The target was a Zn-ribbon-containing, possibly RNA-binding protein from Capnocytophaga, or one domain of it: MDGNTNTLSEVIQQIVKQNHLTYGLQKASLPELWNELMGKAIAKYTSSVELKGSTLYVHLTSPALSNELSYGKSKIIDNLNERLGEPLIQKLIFLN

The starting design was an 81-residue minibinder: SEKEIIREIMREILQQQFNLPFLFYILNSGDDGGGKNPSPEETEERKKRLKRLADELLEEMIEELEEKEEKEEEKEEEKKN

A model of the two together, with the target as the first chain:
């Protein structure tokens, strides 16, 4: 036994804590990633970007823009997940 | 006129804020996911529609900037006087 051994419970709790912190940081970074991906003009028409679970909710102030972007939901999700480094987002919903 | 030229330069600068290459890229995918790619004719129509929408949103952005600038100039003159 060395003096650097953690109990299994302590290791599990540290992994859970790290995952919650990582998720929180990723969630907080999504509005900026959205703006970078879509461009500043679309960012102007975006009022909020929120990740709830694995569903990303994006409020757009232009219904026409929402309709057009809906053709590209799959690629938007893929590109955001690529920037996040993991498949955190599985569904994208545009709200007006 | 000079005002119209300046407005067109502003439009050109603001138009660069649309990531059109990426937007055209995602519009080509077809979000139905079934592997049905849009026809060349459908792709061109989607590009035209997106361009018209971008122009409309751009015009709105220009109008908002002009209105905000006028209001800020009025407020600054009132405070200086």
């Amino acid at each position: 036994m060395d003096g650097n051994t953690n109990t299994l419970s302590e290791v599990i709790q540290q992994i859970v804590k790290q995952n919650h912190l990582t998720y929180g940081l990723q969630k907080a970074s999504l509005p900026e990633l959205w703006n970078e991906l879509m461009g500043k003009a679309i960012a102007k028409y975006t009022s909020s970007v929120e990740l709830k679970g694995s569903t990303l909710y994006v409020h757009l102030t232009s219904p026409a823009l929402s309709n057009e972007l809906s053709y590209g939901k799959s690629k938007i999700i893929d590109n955001l997940n690529e920037r996040l480094g993991e498949p955190l987002i599985q569904k994208l919903i545009f709200l007006n | 006129s000079e005002k119209e030229i300046i407005r067109e330069i502003m439009r050109e600068i603001l138009q660069q804020q649309f990531n059109l290459p990426f937007l055209f890229y995602i519009l080509n995918s077809g979000d139905d996911g079934g592997g049905k790619n849009p026809s060349p004719e459908e792709t061109e129509e989607r590009k035209k529609r997106l361009k018209r929408l971008a122009d409309e949103l751009l015009e709105e952005m220009i109008e908002e900037l002009e209105e905000k600038e006028e209001k800020e100039e009025e407020k600054e003159e009132e405070k200086k006087n």

The site comprised two mostly helical stretches of the target, L37 to Y45 and S62 to N79, where nonpolar side chains mingled with lysines, tyrosines and the acidic E68. The binder met them with the end of its first helix, its second and third helices, and the connecting loops. All structures and outcomes here were computed, not measured. Each design was compared with the parent sequence, meaning the best one up to that point.

The thing to know about L27M is that it left the predicted interaction with the target about the same. In the binder's second helix, leucine had rested against target Y71, whereas the longer, more flexible methionine lay against target E68. One contact apparently substituted for another, and the parent sequence was kept.

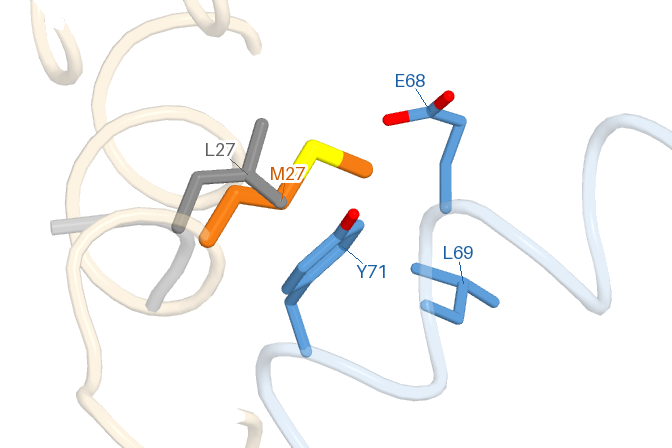
L27M with target E68, L69 and Y71; in the close-ups, old side chains are gray, new ones orange and target residues blue. Each close-up shows one of several predicted models, with close polar atoms joined by dashes; some don't hold up in repeat predictions, and the text doesn't count them.

Next, L23V+R46K+E64L was examined. Predicted binding was greatly diminished, and the complex could not be modelled reliably. In the parent sequence, binder L23 had touched target I42, R46 had lain against target Y71, and E64 had formed a salt bridge with target K44. Valine has less reach than leucine, lysine lacks arginine's flat guanidinium group, and leucine cannot pair with a charge. Any of these might have mattered.

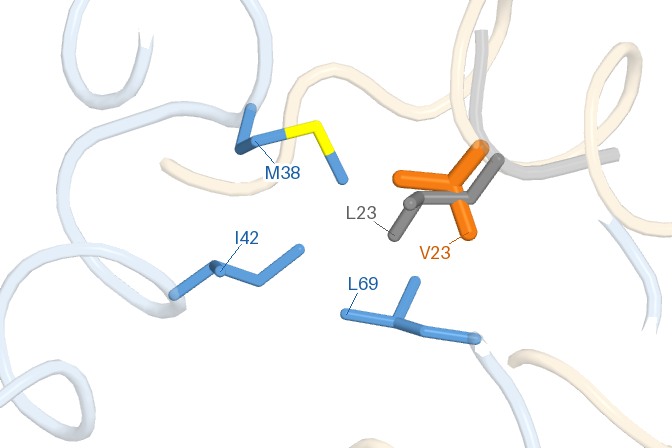
L23V with target M38, I42 and L69.

Modelled engagement of the target by the Y25G+L57E+E60N variant waned sharply, leaving no dependable placement. Binder Y25 had contacted and hydrogen-bonded to target K75, while L57 and E60, in the third helix, had both engaged target Y45. Glycine tends to loosen helices, and glutamate at 57 put a charge where a nonpolar side chain had met an aromatic ring. Both were plausible liabilities, though neither was tested alone.

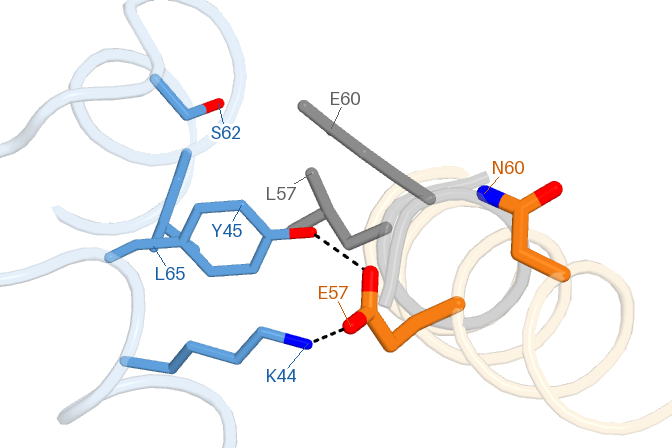
L57E and E60N with target K44, Y45, S62 and L65.

Note that L53M was expected to weaken the complex severely, with no trustworthy arrangement of the two chains. Leucine in the third helix had nestled against target A64, L65 and E68. Methionine is also hydrophobic, so this lone substitution suggested that the patch needed leucine's compact, branched shape as well as its nonpolar character.

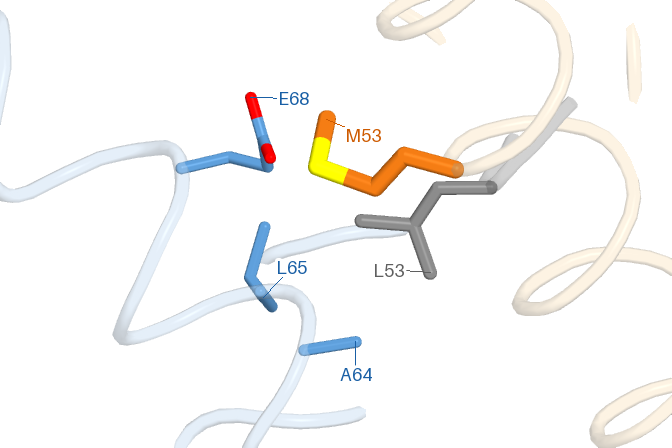
L53M with target A64, L65 and E68.

The point about G33P is that it strengthened the predicted interaction, and the variant became the parent sequence. Neither residue at this loop position touched the target consistently. Hydrogen bonds from binder N19 to the backbone of target L37, and from the Y25 side chain to target K75, were actually lost, so contacts did not explain the gain. Proline restricts the backbone and may have steadied a glycine-rich loop.

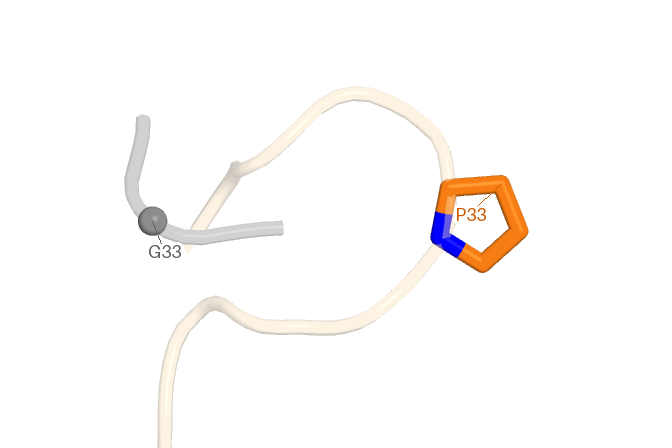
G33P, with the old binder superimposed on the new pose and no target residue near enough to draw.

When F22V+Y25P+N28K was examined, predicted binding fell steeply and no credible complex emerged. All three positions lay in the second helix. F22 had spanned target L37, M38 and N79, Y25 had leaned on target K75, and N28 had only grazed that lysine. Valine could have left a cavity, proline could have broken the helix, and the new lysine could have been repelled by target K75.

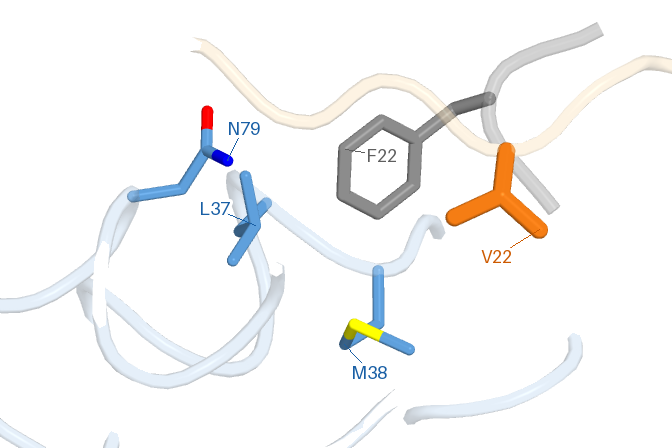
F22V with target L37, M38 and N79, the variant superimposed on the earlier design's pose.

Predicted engagement by the Q17Y+L27M+R46A variant dropped greatly, and its position on the target was uncertain. Q17, at the end of the first helix, had sat against target K40 and A41, with a backbone hydrogen bond to the latter. Binder L27 and R46 had both touched target Y71. Since L27M had been tolerated earlier, the bulky tyrosine or the loss of arginine's long side chain seemed the likelier cause.

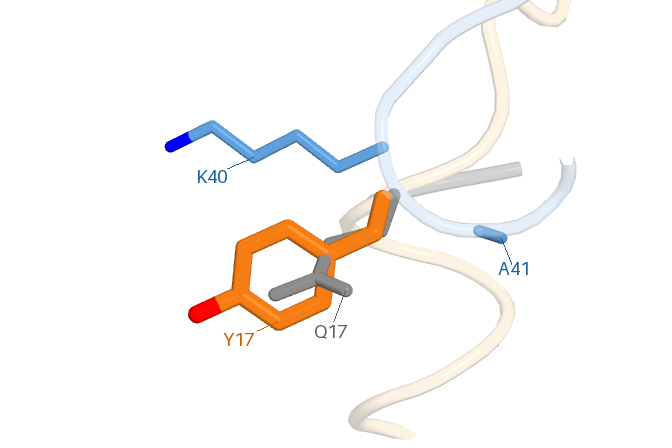
Q17Y with target K40 and A41.

S29G+D32G+L57M was expected to strengthen the complex, and all three substitutions were carried forward. In the binder's loop, S29 had touched target K75 and D32 target Y71, contacts that the glycines reduced to a light brush. M57 preserved leucine's contact and backbone hydrogen bond with target Y45. Meanwhile, binder D31 gained a backbone hydrogen bond with target Y71, and N19 recovered its bond to target L37. The glycines may have let the loop settle closer, though methionine's share could not be separated.

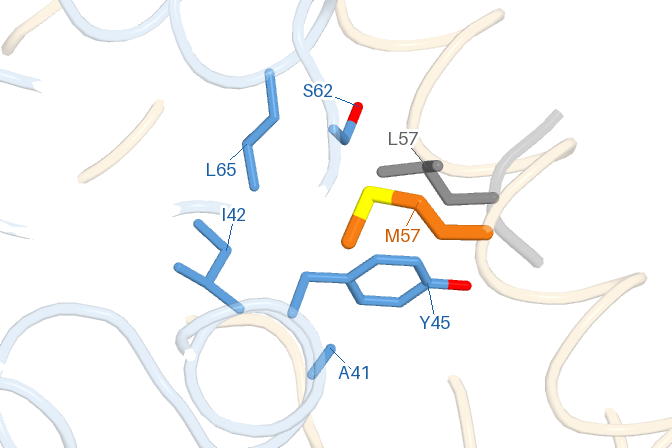
L57M with target A41, I42, Y45, S62 and L65.

The thing to know about R7K+Y25S+M61L is that it greatly weakened the predicted interaction. Binder position 7 had no lasting target contact with either residue. S25 kept the backbone hydrogen bond to target K75 but lost tyrosine's packing there. In the third helix, M61 had touched target A41 and K44, while leucine reached only K44, and binder Q17 also lost its packing against A41. Thinner coverage of that alanine may have contributed.

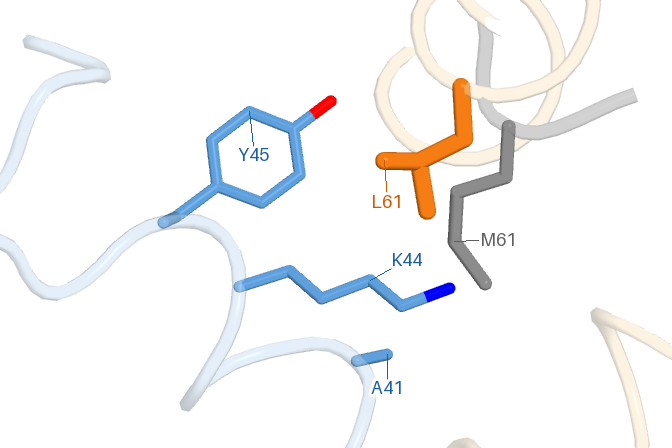
M61L with target A41, K44 and Y45.

With N19P+L23T+I26M, predicted binding was much diminished and the binder could not be placed with confidence. N19, in the first loop, had hydrogen-bonded to the backbone of target L37, and proline has no hydrogen to donate. L23 had met target I42, and I26 had fitted against target G72, K75 and I76. A smaller, polar threonine and an unbranched methionine may have suited those surfaces poorly.

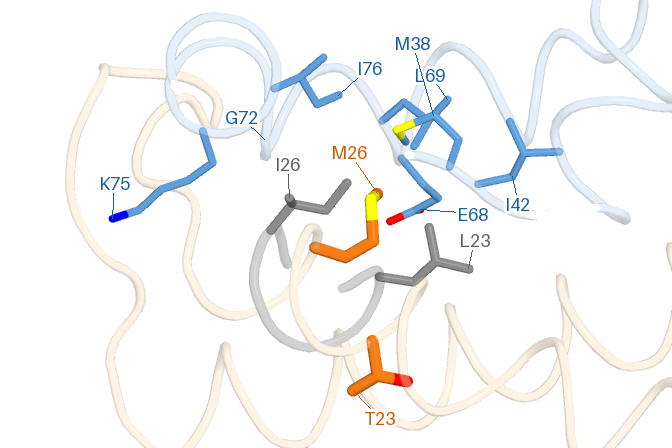
I26M and L23T with target M38, I42, L69, G72, K75 and I76.

Modelled engagement by the E12K+L27A+G30N variant intensified, making it the parent sequence. Binder position 12 stayed away from the target, and alanine at 27 gave up only faint contacts with target E68 and Y71. G30 had merely skimmed Y71, but N30 formed a backbone-to-backbone hydrogen bond with it, while binder R49 lost its hydrogen bond to the same residue. A better seated loop was a reasonable inference, without any one substitution earning the credit.

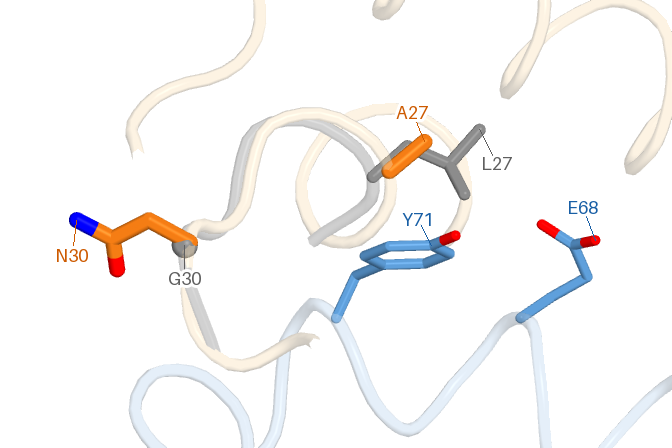
G30N and L27A with target E68 and Y71.

Note that Y25S+G35K+M61L was expected to leave the complex essentially unchanged, so the parent sequence stood. S25 only brushed target K75, loop position 35 made no regular contact, and L61 this time retained both target A41 and K44. Binder I26 gained target Y71, N19 added a backbone bond with target M38, and M57 replaced L53 against target L65. Y25S+M61L was thus not inherently harmful; its earlier setback may have involved R7K or the different parent sequence.

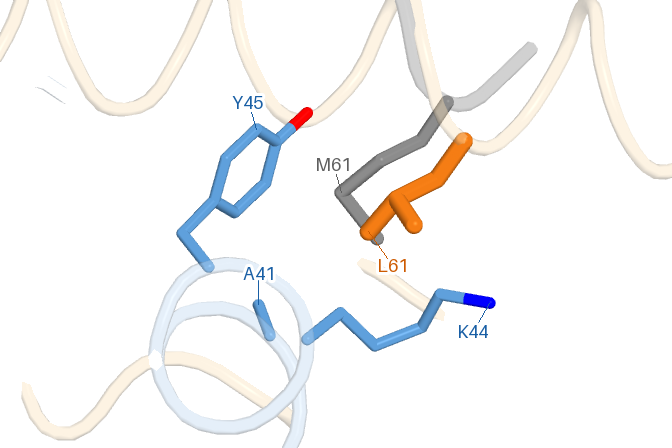
M61L with target A41, K44 and Y45.

What matters about L50Y is that it drastically weakened the predicted interaction, yielding no reliable model of the complex. Leucine in the third helix had lain against target E68. Tyrosine is larger, more rigid and tipped with a hydroxyl, so it may have crowded that glutamate or disturbed the binder's own helices.

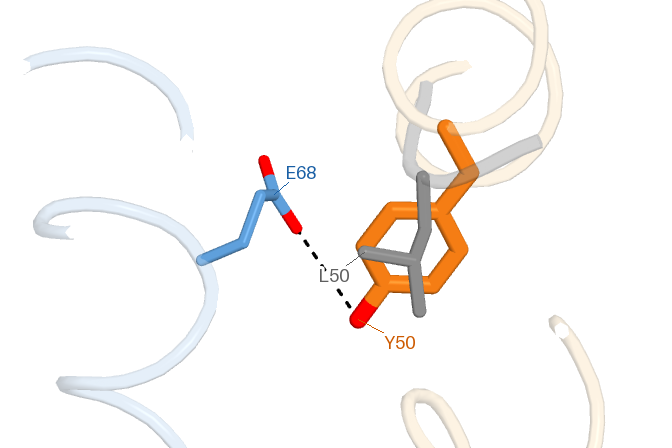
L50Y with target E68.

Then F22I+L23F+D31N was examined, and predicted binding was greatly reduced. Binder F22 had reached target L37, M38, I76 and N79, but isoleucine retained only M38. F23 still touched target I42, and N31 kept aspartate's hydrogen bonds while losing its packing against target S74. Binder Q17 lost its backbone bonds to target K40 and A41, although M57 picked up target A41 and I42. Losing the ring that bridged both target stretches was the most suggestive change.

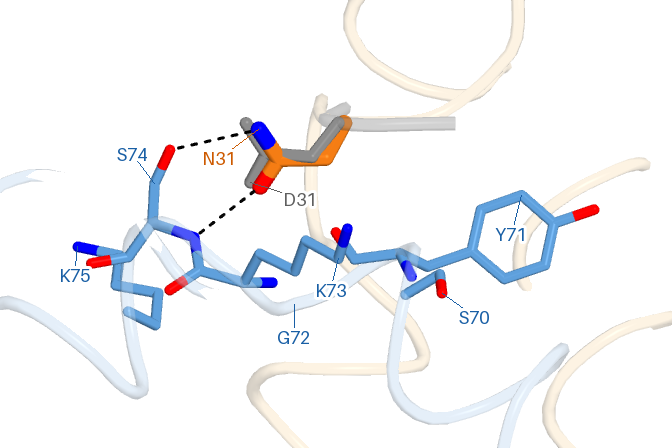
D31N with target S70, Y71, G72, K73, S74 and K75.

Predicted engagement by the N19D+Y25Q+D31S variant waned. Aspartate at 19 lost the bond to the backbone of target L37, plausibly because it lacks asparagine's amide donor. Q25 scarcely reached target K75, and S31 still bonded to target Y71 and S74 but no longer to K73. Binder F22 slipped from target I76 and N79, and Q17 lost its bond to target K40. A new backbone bond between binder I26 and target G72 apparently did not compensate.

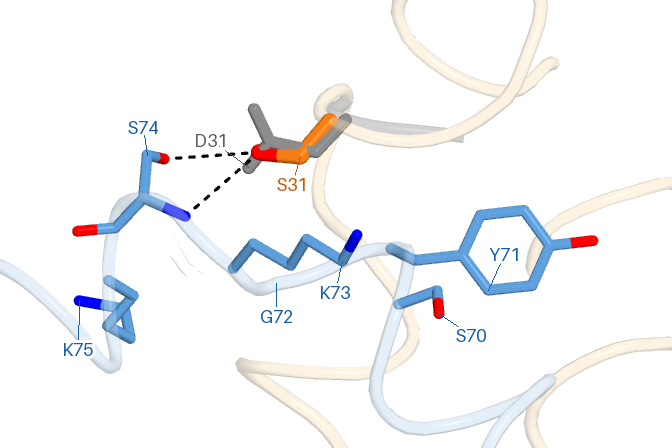
D31S with target S70, Y71, G72, K73, S74 and K75.

Y25S+L58I+K79T was expected to strengthen the complex, and it became the parent sequence. Serine again traded tyrosine's packing and backbone bond with target K75 for a glancing contact. Binder positions 58 and 79, in the third helix, made no consistent target contact before or after. Binder I26 gained target Y71 and M57 gained target L65, but both contacts had also appeared in the neutral Y25S design, so they did not fully explain the improvement.

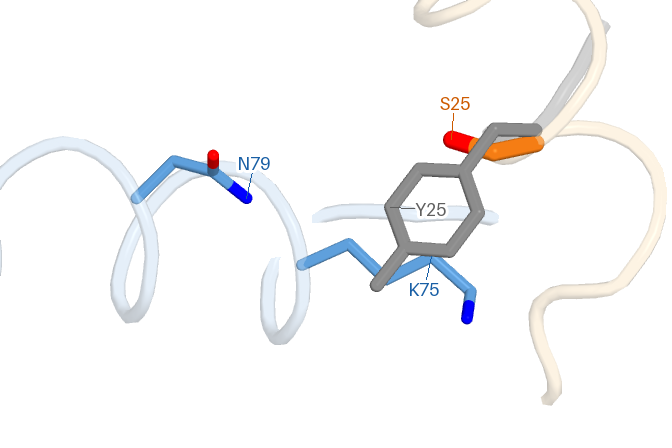
Y25S with target K75 and N79.

The thing to know about M61L+I62T+E69L is that it left the predicted interaction roughly as it was. L61 kept methionine's contacts with target A41 and K44 and added target Y45, while binder positions 62 and 69 stayed clear of the target. The salt bridge from binder E64 to target K44 disappeared, perhaps offsetting the added packing. The parent sequence was retained.

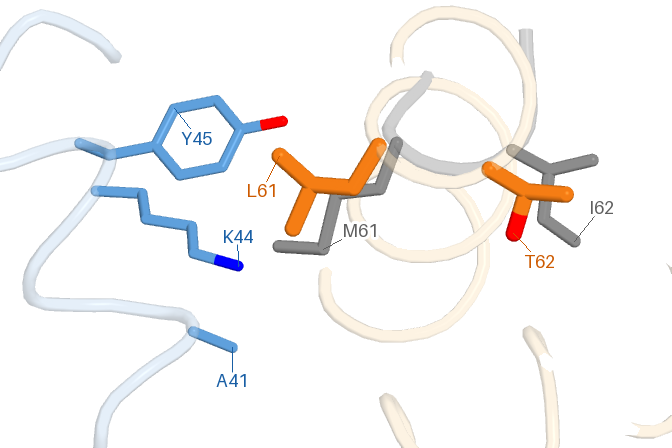
M61L and I62T with target A41, K44 and Y45.

The best design overall therefore carried E12K+Y25S+L27A+S29G+G30N+D32G+G33P+L57M+L58I+K79T. It was predicted to bind far better than the starting design, with a confidently modelled interface: SEKEIIREIMRKILQQQFNLPFLFSIANGNDGPGGKNPSPEETEERKKRLKRLADEMIEEMIEELEEKEEKEEEKEEETKN

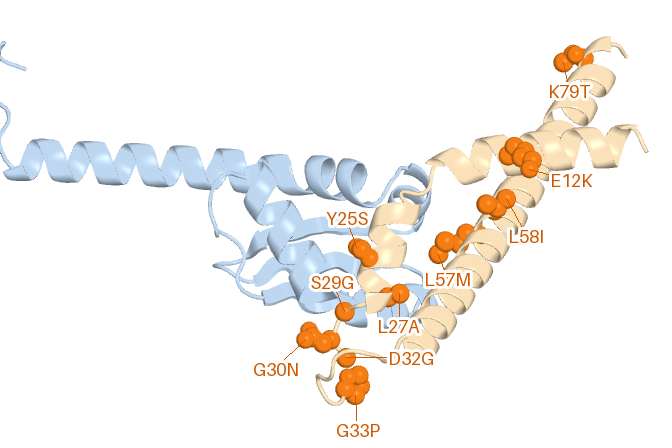
The final complex, with the target pale blue, the binder pale orange and side chains differing from the start as orange spheres.

Taken together, the predictions favored a closely fitted hydrophobic center: binder F22 across target L37, M38, I76 and N79, L23 on target I42, and I26 among target L69, Y71, G72 and I76. In the third helix they favored leucine at 50 and 53, against target E68 and the A64–L65 patch, with methionine at 57 on target Y45 and L65. Position 61 could accept methionine or leucine, and positions 25 and 27 needed no large side chain.

Around that center, the favored designs gripped the target's backbone: binder Q17 at K40 and A41, N19 at L37, N30 at Y71, and D31 from Y71 to S74, in a loop with proline at 33. They also kept binder R46 on target Y71, E60 hydrogen-bonded to target Y45, and salt bridges from binder R49 and E64 to target E68 and K44. The clearest things to avoid were methionine at 53 and tyrosine at 50. Combined substitutions also argued, less firmly, against shrinking F22 or L23, removing the donor at 19, charging position 57 or putting proline in the second helix.